Student: What is the target?

Tutor: It is a protein-tyrosine-phosphatase from Blepharisma stoltei, or possibly one domain of it. The binder is a nanobody.

Student: Here is the target sequence: MYLLDEIEDGLYLGDKEQASQLNLLFKFKITHILIAGTGSGLEPYFSSRFVYKQLPIVDCPSFDILNYFDEATEFIEEAINSGGRVMVHCAQGISRSASIVIAYIMKQRCWNFRKAKLFVQYLHPPTKPNRGFAKQLEIYSRILSIREPASTTKRNASCACTLF

And the starting nanobody: QVQLQESGGGLVQAGGSLRLSCAVSGITFSDADMYWYRQAPGKQRELVAIIRDDGKTRYADSAKGRFTISRDNTKNTVYLQMDNLKPEDTAVYYCNAFADDEEYWGQGTQVTVSS

A model of the two together, with the target as the first chain:
């Protein structure tokens, strides 16, 4: 039986093969699917059943994935906060989708890149952002640290980060 | 061996300006993302400004509009132009580089802004 790697409650990281299996998506009660890429096997196969977001991310070091982290993490945040369960995937679940999940973990937990990567890697062993994505994740970690915490009307503790 | 050497700190009156420099050796500077941090007495070190290897910049809210980060890849140097300085800007300013999955720190330069 095929499984999805759970990164935290309601958040899953996988590949295109897993994303094409409706029985697997139902088993894990997936409601939202974030596709990190385009091309063969990266299709919103079941758009009548799931809320899709697809980002045109290319798995090469020069691709500016940094510009997509806010959009991607907000999609995941909104889905989970509404009671949904989110699968994030690319072709192999190694670089593109893993980078998005690491970015989300850094934002939610106020962790630096190294800590968030090791956490995701422990739960999803294939995790290995390409070198350029790793640089951009380091930049994103530092960008998160210079943003203000959530406003006084928001009680989300995830944004009270300080860099050490 | 990697070295980051800050300079340009000192004593300045409020409303004045300073330009900090950080000379970098031992890494491929054009591939490095460069950062300025500062640490005031009794406070945690905070990020002030970022300049990516492609020249794109970001600033902390406290610095935006007053500070400008820049780089000169021919001199392997990153700069922080600080204008309209306030006593609250008094701190040790640190240069930081990220390259090849490694982080490097300078020793810091003192900036003191008198009222």
């Amino acid at each position: 039986m095929y499984l999805l790697d759970e990164i935290e409650d309601g958040l899953y990281l996988g590949d295109k093969e897993q994303a094409s299996q409706l029985n697997l998506l139902f088993k894990f009660k997936i409601t939202h699917i974030l596709i990190a890429g385009t091309g063969s096997g990266l299709e919103p196969y079941f758009s009548s059943r799931f809320v899709y977001k697809q980002l045109p991310i290319v798995d090469c070091p020069s691709f500016d994935i940094l510009n997509y982290f806010d959009e991607a993490t907000e999609f995941i945040e909104e889905a989970i906060n509404s009671g949904g369960r989110v699968m994030v995937h690319c072709a192999q679940g190694i670089s593109r989708s893993a980078s998005i999940v690491i970015a989300y973990i850094m934002k939610q937990r106020c962790w630096n890149f190294r800590k968030a990567k090791l956490f995701v890697q422990y739960l999803h062993p294939p995790t290995k952002p390409n070198r350029g994505f790793a640089k951009q994740l380091e930049i994103y970690s530092r960008i998160l640290s210079i943003r203000e915490p959530a406003s006084t009307t928001k009680r989300n503790a995830s944004c009270a980060c300080t860099l050490f | 061996q990697v070295q980051l050497q800050e300079s340009g700190g000192g004593l300045v009156q409020a409303g004045g300006s300073l330009r900090l420099s950080c000379a970098v050796s031992g890494i491929t500077f054009s591939d490095a993302d460069m950062y300025w941090y500062r640490q005031a007495p009794g406070k945690q070190r905070e990020l002030v400004a970022i300049i990516r290897d492609d020249g794109k910049t970001r600033y902390a809210d406290s610095a935006k509009g007053r500070f400008t980060i820049s780089r000169d890849n021919t001199k392997n140097t990153v700069y922080l132009q600080m204008d309209n300085l306030k006593p609250e800007d008094t701190a040790v300013y640190y240069c930081n580089a990220f390259a090849d999955d490694e982080e490097y720190w300078g020793q810091g330069t003192q900036v003191t802004v008198s009222s």

Where is the site?

Tutor: It is mostly helical, centred on the target's stretch from R131 to I146, with D64, L66 and N67 alongside. Numbering is sequential along each chain, with no antibody scheme. All the structures and binding effects we discuss are model predictions, not experimental findings.

Student: What does Y35D do in the nanobody's CDR1?

Tutor: Predicted affinity falls sharply. Y35 lies against the target's R142, and the mutant has no reliable pose. Aspartate could in principle pair with arginine, but it is short and lacks the ring's broad surface, which may matter more here. The starting sequence remains the working design.

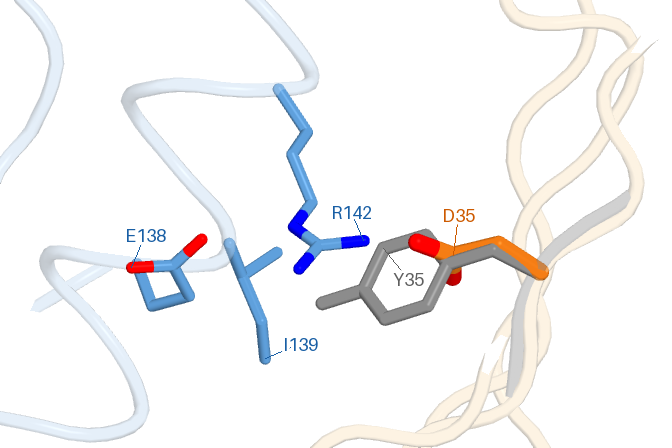
Y35D laid onto the earlier pose near target E138, I139 and R142, with the old side chain gray, the new one orange and target residues blue. Throughout, dashed lines are the polar contacts of just the one model drawn; the text follows the consensus of the predictions, so the two can differ.

Student: What about R58K+F98H, in CDR2 and CDR3?

Tutor: The modelled interaction gets much weaker, so neither is kept. The binder's R58 rests on target I143, near the like charge of R147, while its F98 rests on target E138. The mutant cannot be placed with confidence. Lysine keeps the positive charge and histidine makes the ring more polar, but their effects are not separated here.

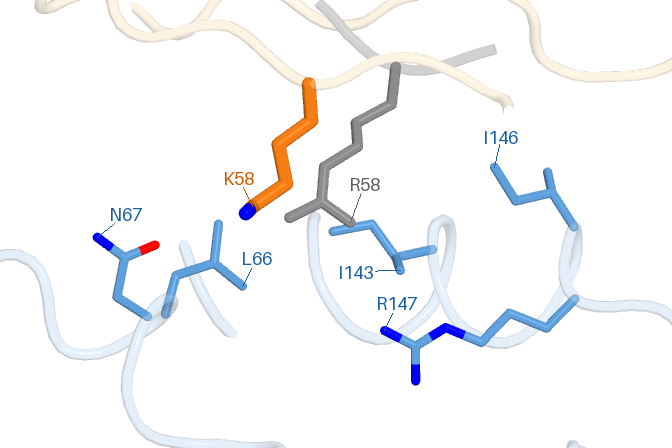
R58K with target L66, N67, I143, I146 and R147.

Student: And R52L+R58F+F98L?

Tutor: Together they are predicted to be neutral, and the working design stays. At binder position 52, leucine still touches target I139 but gives up arginine's salt bridge to D64. F58 meets target I143 without the charge conflict, and L98 still meets E138. The pose shifts: binder I50 reaches I146, while the hydrogen bonds from binder D31 to K135 and binder Y37 to R142 disappear. Gains and losses may be cancelling.

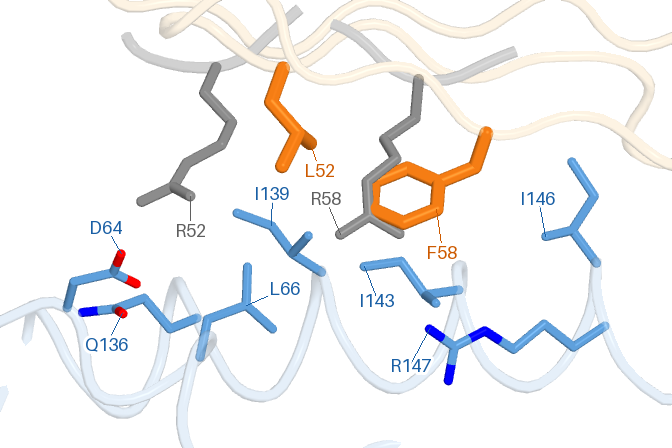
R52L and R58F with target residues including D64, L66, I139, I143 and R147.

Student: How does Y35K+I50F+R52Y fare?

Tutor: It is expected to reduce affinity greatly and is set aside. No dependable pose emerges, so I can only reason from the old contacts. Lysine would put a positive charge beside target R142, phenylalanine adds bulk where I50 grazes target I143, and tyrosine cannot form the salt bridge to target D64. Any of these could contribute.

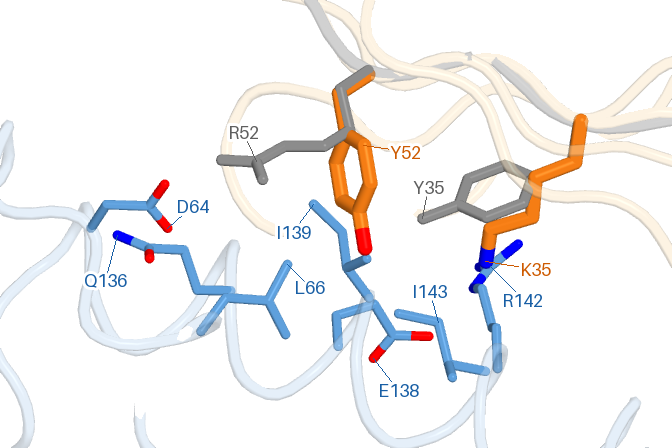
R52Y and Y35K laid onto the earlier pose, with target residues including D64, I139 and R142.

Student: What happens with Y35M+K56R?

Tutor: Predicted affinity decreases, and the pair is dropped. Methionine replaces the ring against target R142, and arginine replaces a CDR2 lysine that pairs with target D64. The charge is conserved, but the pose is too uncertain to show whether the pairing survives. Acidic, basic and nonpolar replacements of Y35 all appear in losing mutants, suggesting that the ring matters, though only Y35D stands alone.

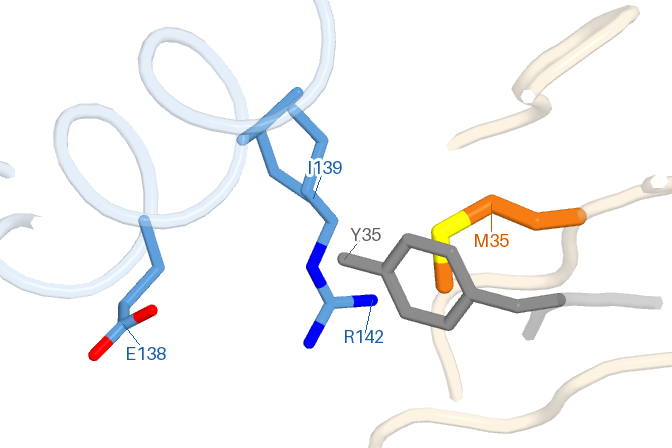
Y35M with target E138, I139 and R142.

Student: And R58F+F98L+D100G?

Tutor: This combination is predicted to be deleterious and is not kept. The binder's R58 and F98 start against target I143 and E138, whereas D100 has no consistent partner. Glycine might loosen CDR3, but there is no trustworthy pose to examine. The earlier mutant with R58F+F98L also carried R52L, so the comparison does not isolate D100G.

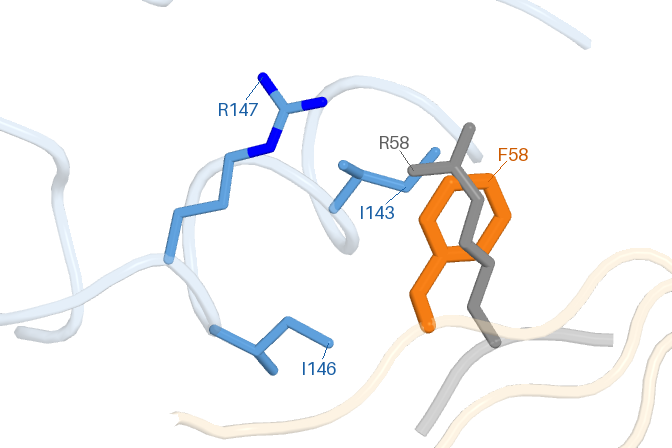
R58F with target I143, I146 and R147.

Student: What does I50Y do by itself?

Tutor: The modelled interaction gets far weaker, and isoleucine stays. Binder I50 only brushes target I143, which might suggest room to grow, yet tyrosine leaves no convincing pose. Phenylalanine here was also part of a large predicted loss, so the space may be too tight for a ring.

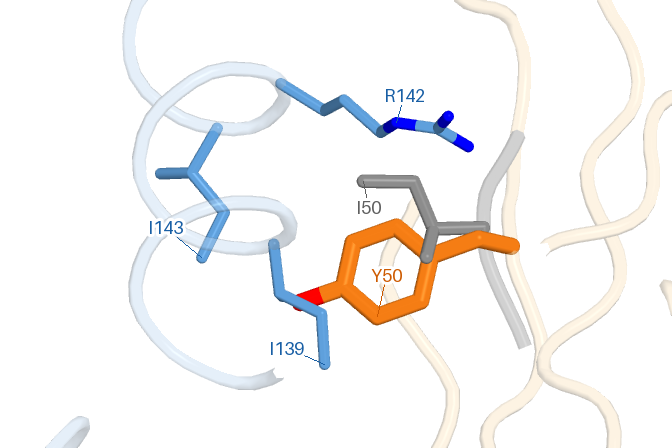
I50Y with target I139, R142 and I143.

Student: What about D101L in CDR3?

Tutor: Predicted affinity rises, and D101L enters the working design. The aspartate only skims target R114, while leucine skims both R114 and A134. Such light contacts explain little, although a nonpolar side chain plausibly suits the neighbourhood of an alanine better than a charged one.

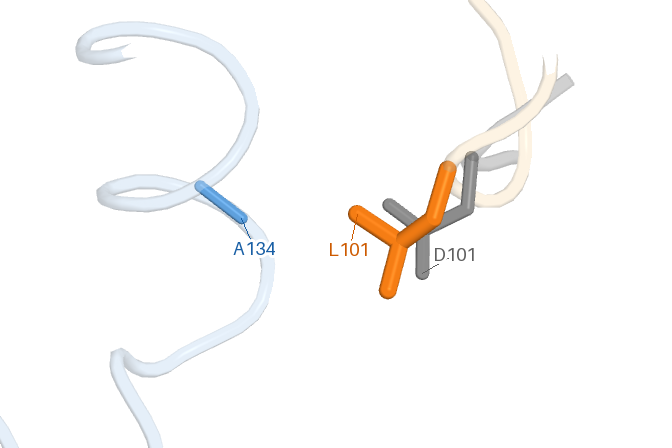
D101L with target A134.

Student: On that background, what does E103D do?

Tutor: It is expected to reduce affinity, so E103 stays. Both acids at this CDR3 position form a salt bridge with target R142 and sit near the like charge of E138. Elsewhere, binder D33, I50 and A60 gain contact with target I139, R142 and I146, respectively, but binder Y37 loses its hydrogen bond to R142. The shorter acid may disturb the arrangement around that arginine.

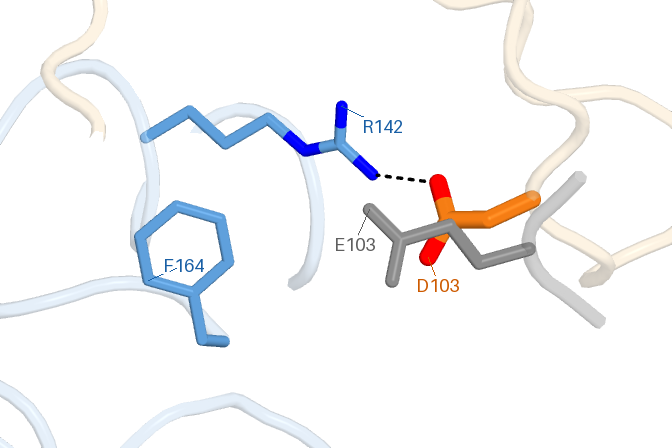
E103D with target R142 and F164.

Student: And R58F alone?

Tutor: Predicted affinity increases, and the working design now carries R58F+D101L. Phenylalanine keeps the contact with target I143, adds L66 and removes the positive charge near R147. A ring seems well matched to this hydrophobic patch. The earlier mutants containing R58F carried other mutations that may have masked its benefit.

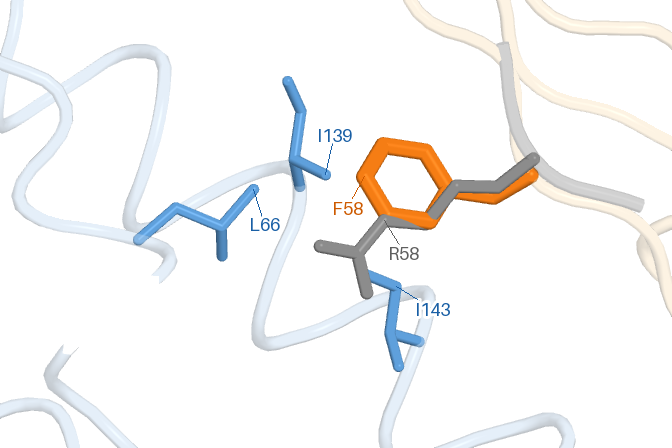
R58F with target L66, I139 and I143.

Student: What does E103D do with F58 in place?

Tutor: The modelled interaction gets much weaker, and glutamate is retained. Binder E103 pairs with target R142, while the aspartate mutant has no well-defined pose. With predicted losses on both backgrounds, glutamate's extra reach appears to matter as well as its charge.

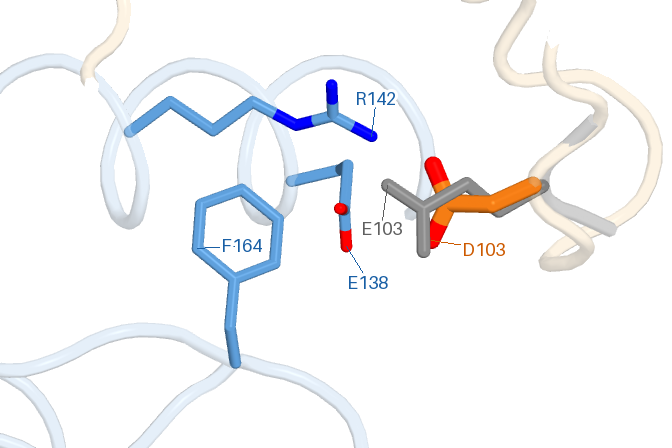
E103D laid onto the earlier pose, with target E138, R142 and F164.

Student: How about I50L+F58W+L101Y?

Tutor: The set is predicted to be beneficial, and all three mutations join the working design. Binder L50 settles against target I139, which isoleucine only grazed. The larger ring of W58 covers I139 as well as L66 and I143. Binder Y101 lies against target R131 and A134 and hydrogen bonds to the backbone of P129 and R131. Each looks useful, but this mutant alone cannot apportion the credit.

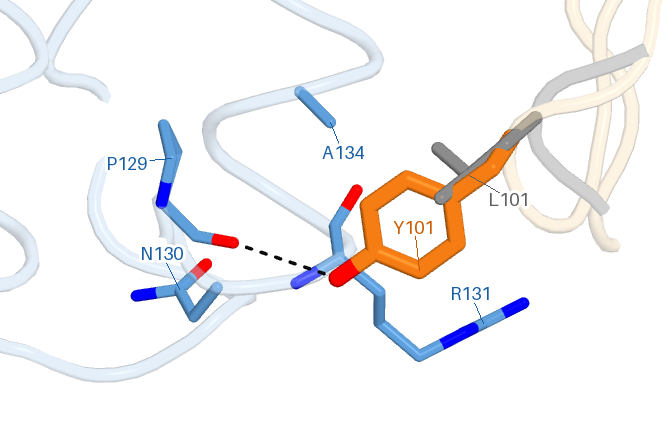
L101Y with target P129, N130, R131 and A134.

Student: What happens with L50I+Y101L?

Tutor: Predicted affinity rises, and this becomes the working design. Binder I50 now contacts target R142 and I143 as well as I139. L101 gives up tyrosine's backbone hydrogen bonds and lies against target A134 and K135, while binder E103 is no longer close to the like charge of E138.

These two reversions cannot be judged separately, but they show that extra hydrogen bonds need not make a better design. They also leave F58W as the only difference from the R58F+D101L design, so tryptophan earns credit for that predicted gain, probably through wider hydrophobic coverage.

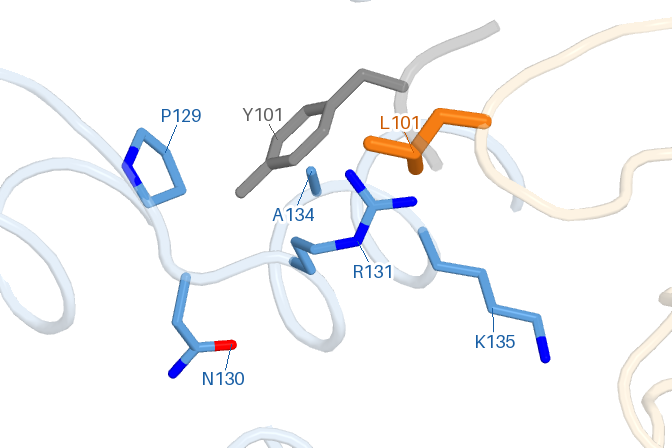
Y101L with target P129, N130, R131, A134 and K135.

Student: What about D31L+D33E in CDR1?

Tutor: Predicted affinity drops steeply, so both aspartates stay. L31 keeps the backbone hydrogen bond to target K135. E33 keeps the salt bridge to K135 and the contact with I139, and also leans on that lysine. Binder A60 loses touch with target I146, but the contacts do not really explain so large a decline.

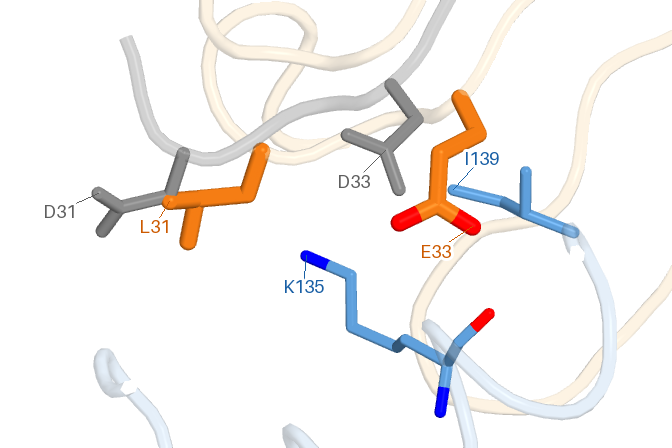
D33E and D31L with target K135 and I139.

Student: And F98H on its own?

Tutor: It is predicted to be strongly deleterious and is not adopted. Binder F98 lies against target K135 and E138, and with histidine the binding position becomes uncertain. Those charged side chains have nonpolar stems, which may favor a hydrophobic partner. That would fit leucine keeping the E138 contact in the neutral mutant, although neither mutant with F98L improves on its parent.

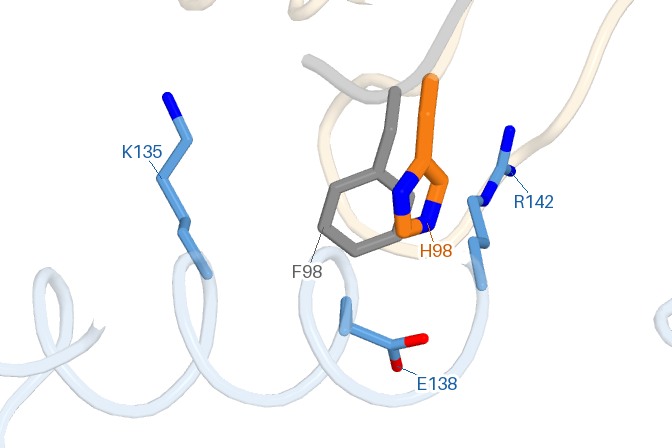
F98H with target K135, E138 and R142.

Student: What does L101T do?

Tutor: Predicted affinity decreases greatly, and leucine stays. Binder L101 rests on target A134 and K135, whereas threonine makes no lasting contact. Binder F98 also loses K135 and A60 loses I146, while Q44 picks up target F164. Threonine is probably too short and polar here, consistent with leucine and tyrosine appearing in better designs than aspartate.

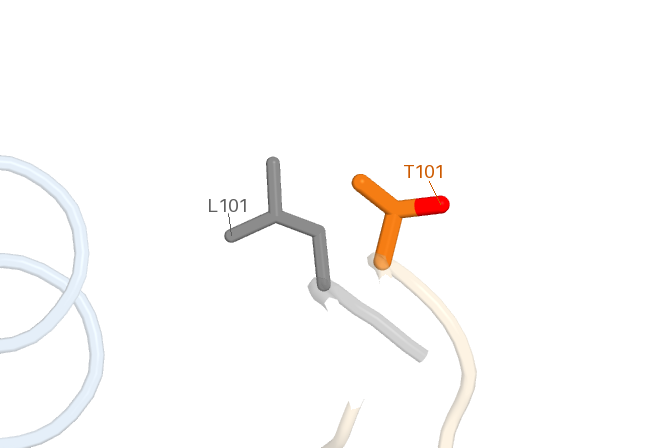
L101T with the old binder laid onto the new pose and no target residue near enough to be drawn.

Student: Which design is best overall?

Tutor: The one carrying R58W+D101L relative to the start. Its predicted affinity is far higher, and its interface is modelled with confidence. Its sequence is: QVQLQESGGGLVQAGGSLRLSCAVSGITFSDADMYWYRQAPGKQRELVAIIRDDGKTWYADSAKGRFTISRDNTKNTVYLQMDNLKPEDTAVYYCNAFADLEEYWGQGTQVTVSS

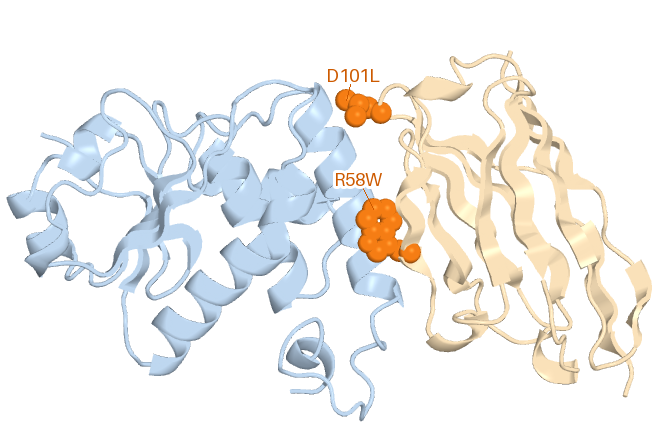
The whole final complex, with the target pale blue, the binder pale orange and the side chains that differ from the start as orange spheres.

Student: So what does this target want from a binder?

Tutor: The predictions favor hydrophobic coverage framed by charge pairs. The binder needs a large aromatic at 58, preferably tryptophan, across target L66, I139 and I143, and does well with leucine at 101 against A134 and K135. Beside these, I50 meets target I139, R142 and I143, while F98 covers K135 and E138.

Target R142 is held by the ring of binder Y35, contact with L47, hydrogen bonds from Y37 and N96, and a salt bridge from E103. Binder D33 and D53 pair with target K135, binder R52 with D64, and binder D100 with R131, although none of these pairs is tested by a single mutation.

The predictions argue against losing the ring at binder position 35, adding one at 50, keeping a positive charge at 58, putting histidine at 98, using a small polar residue at 101, or shortening the acid at 103. They also favor leaving D31 and D33 alone, since changing them together is costly in the model even though their contacts survive.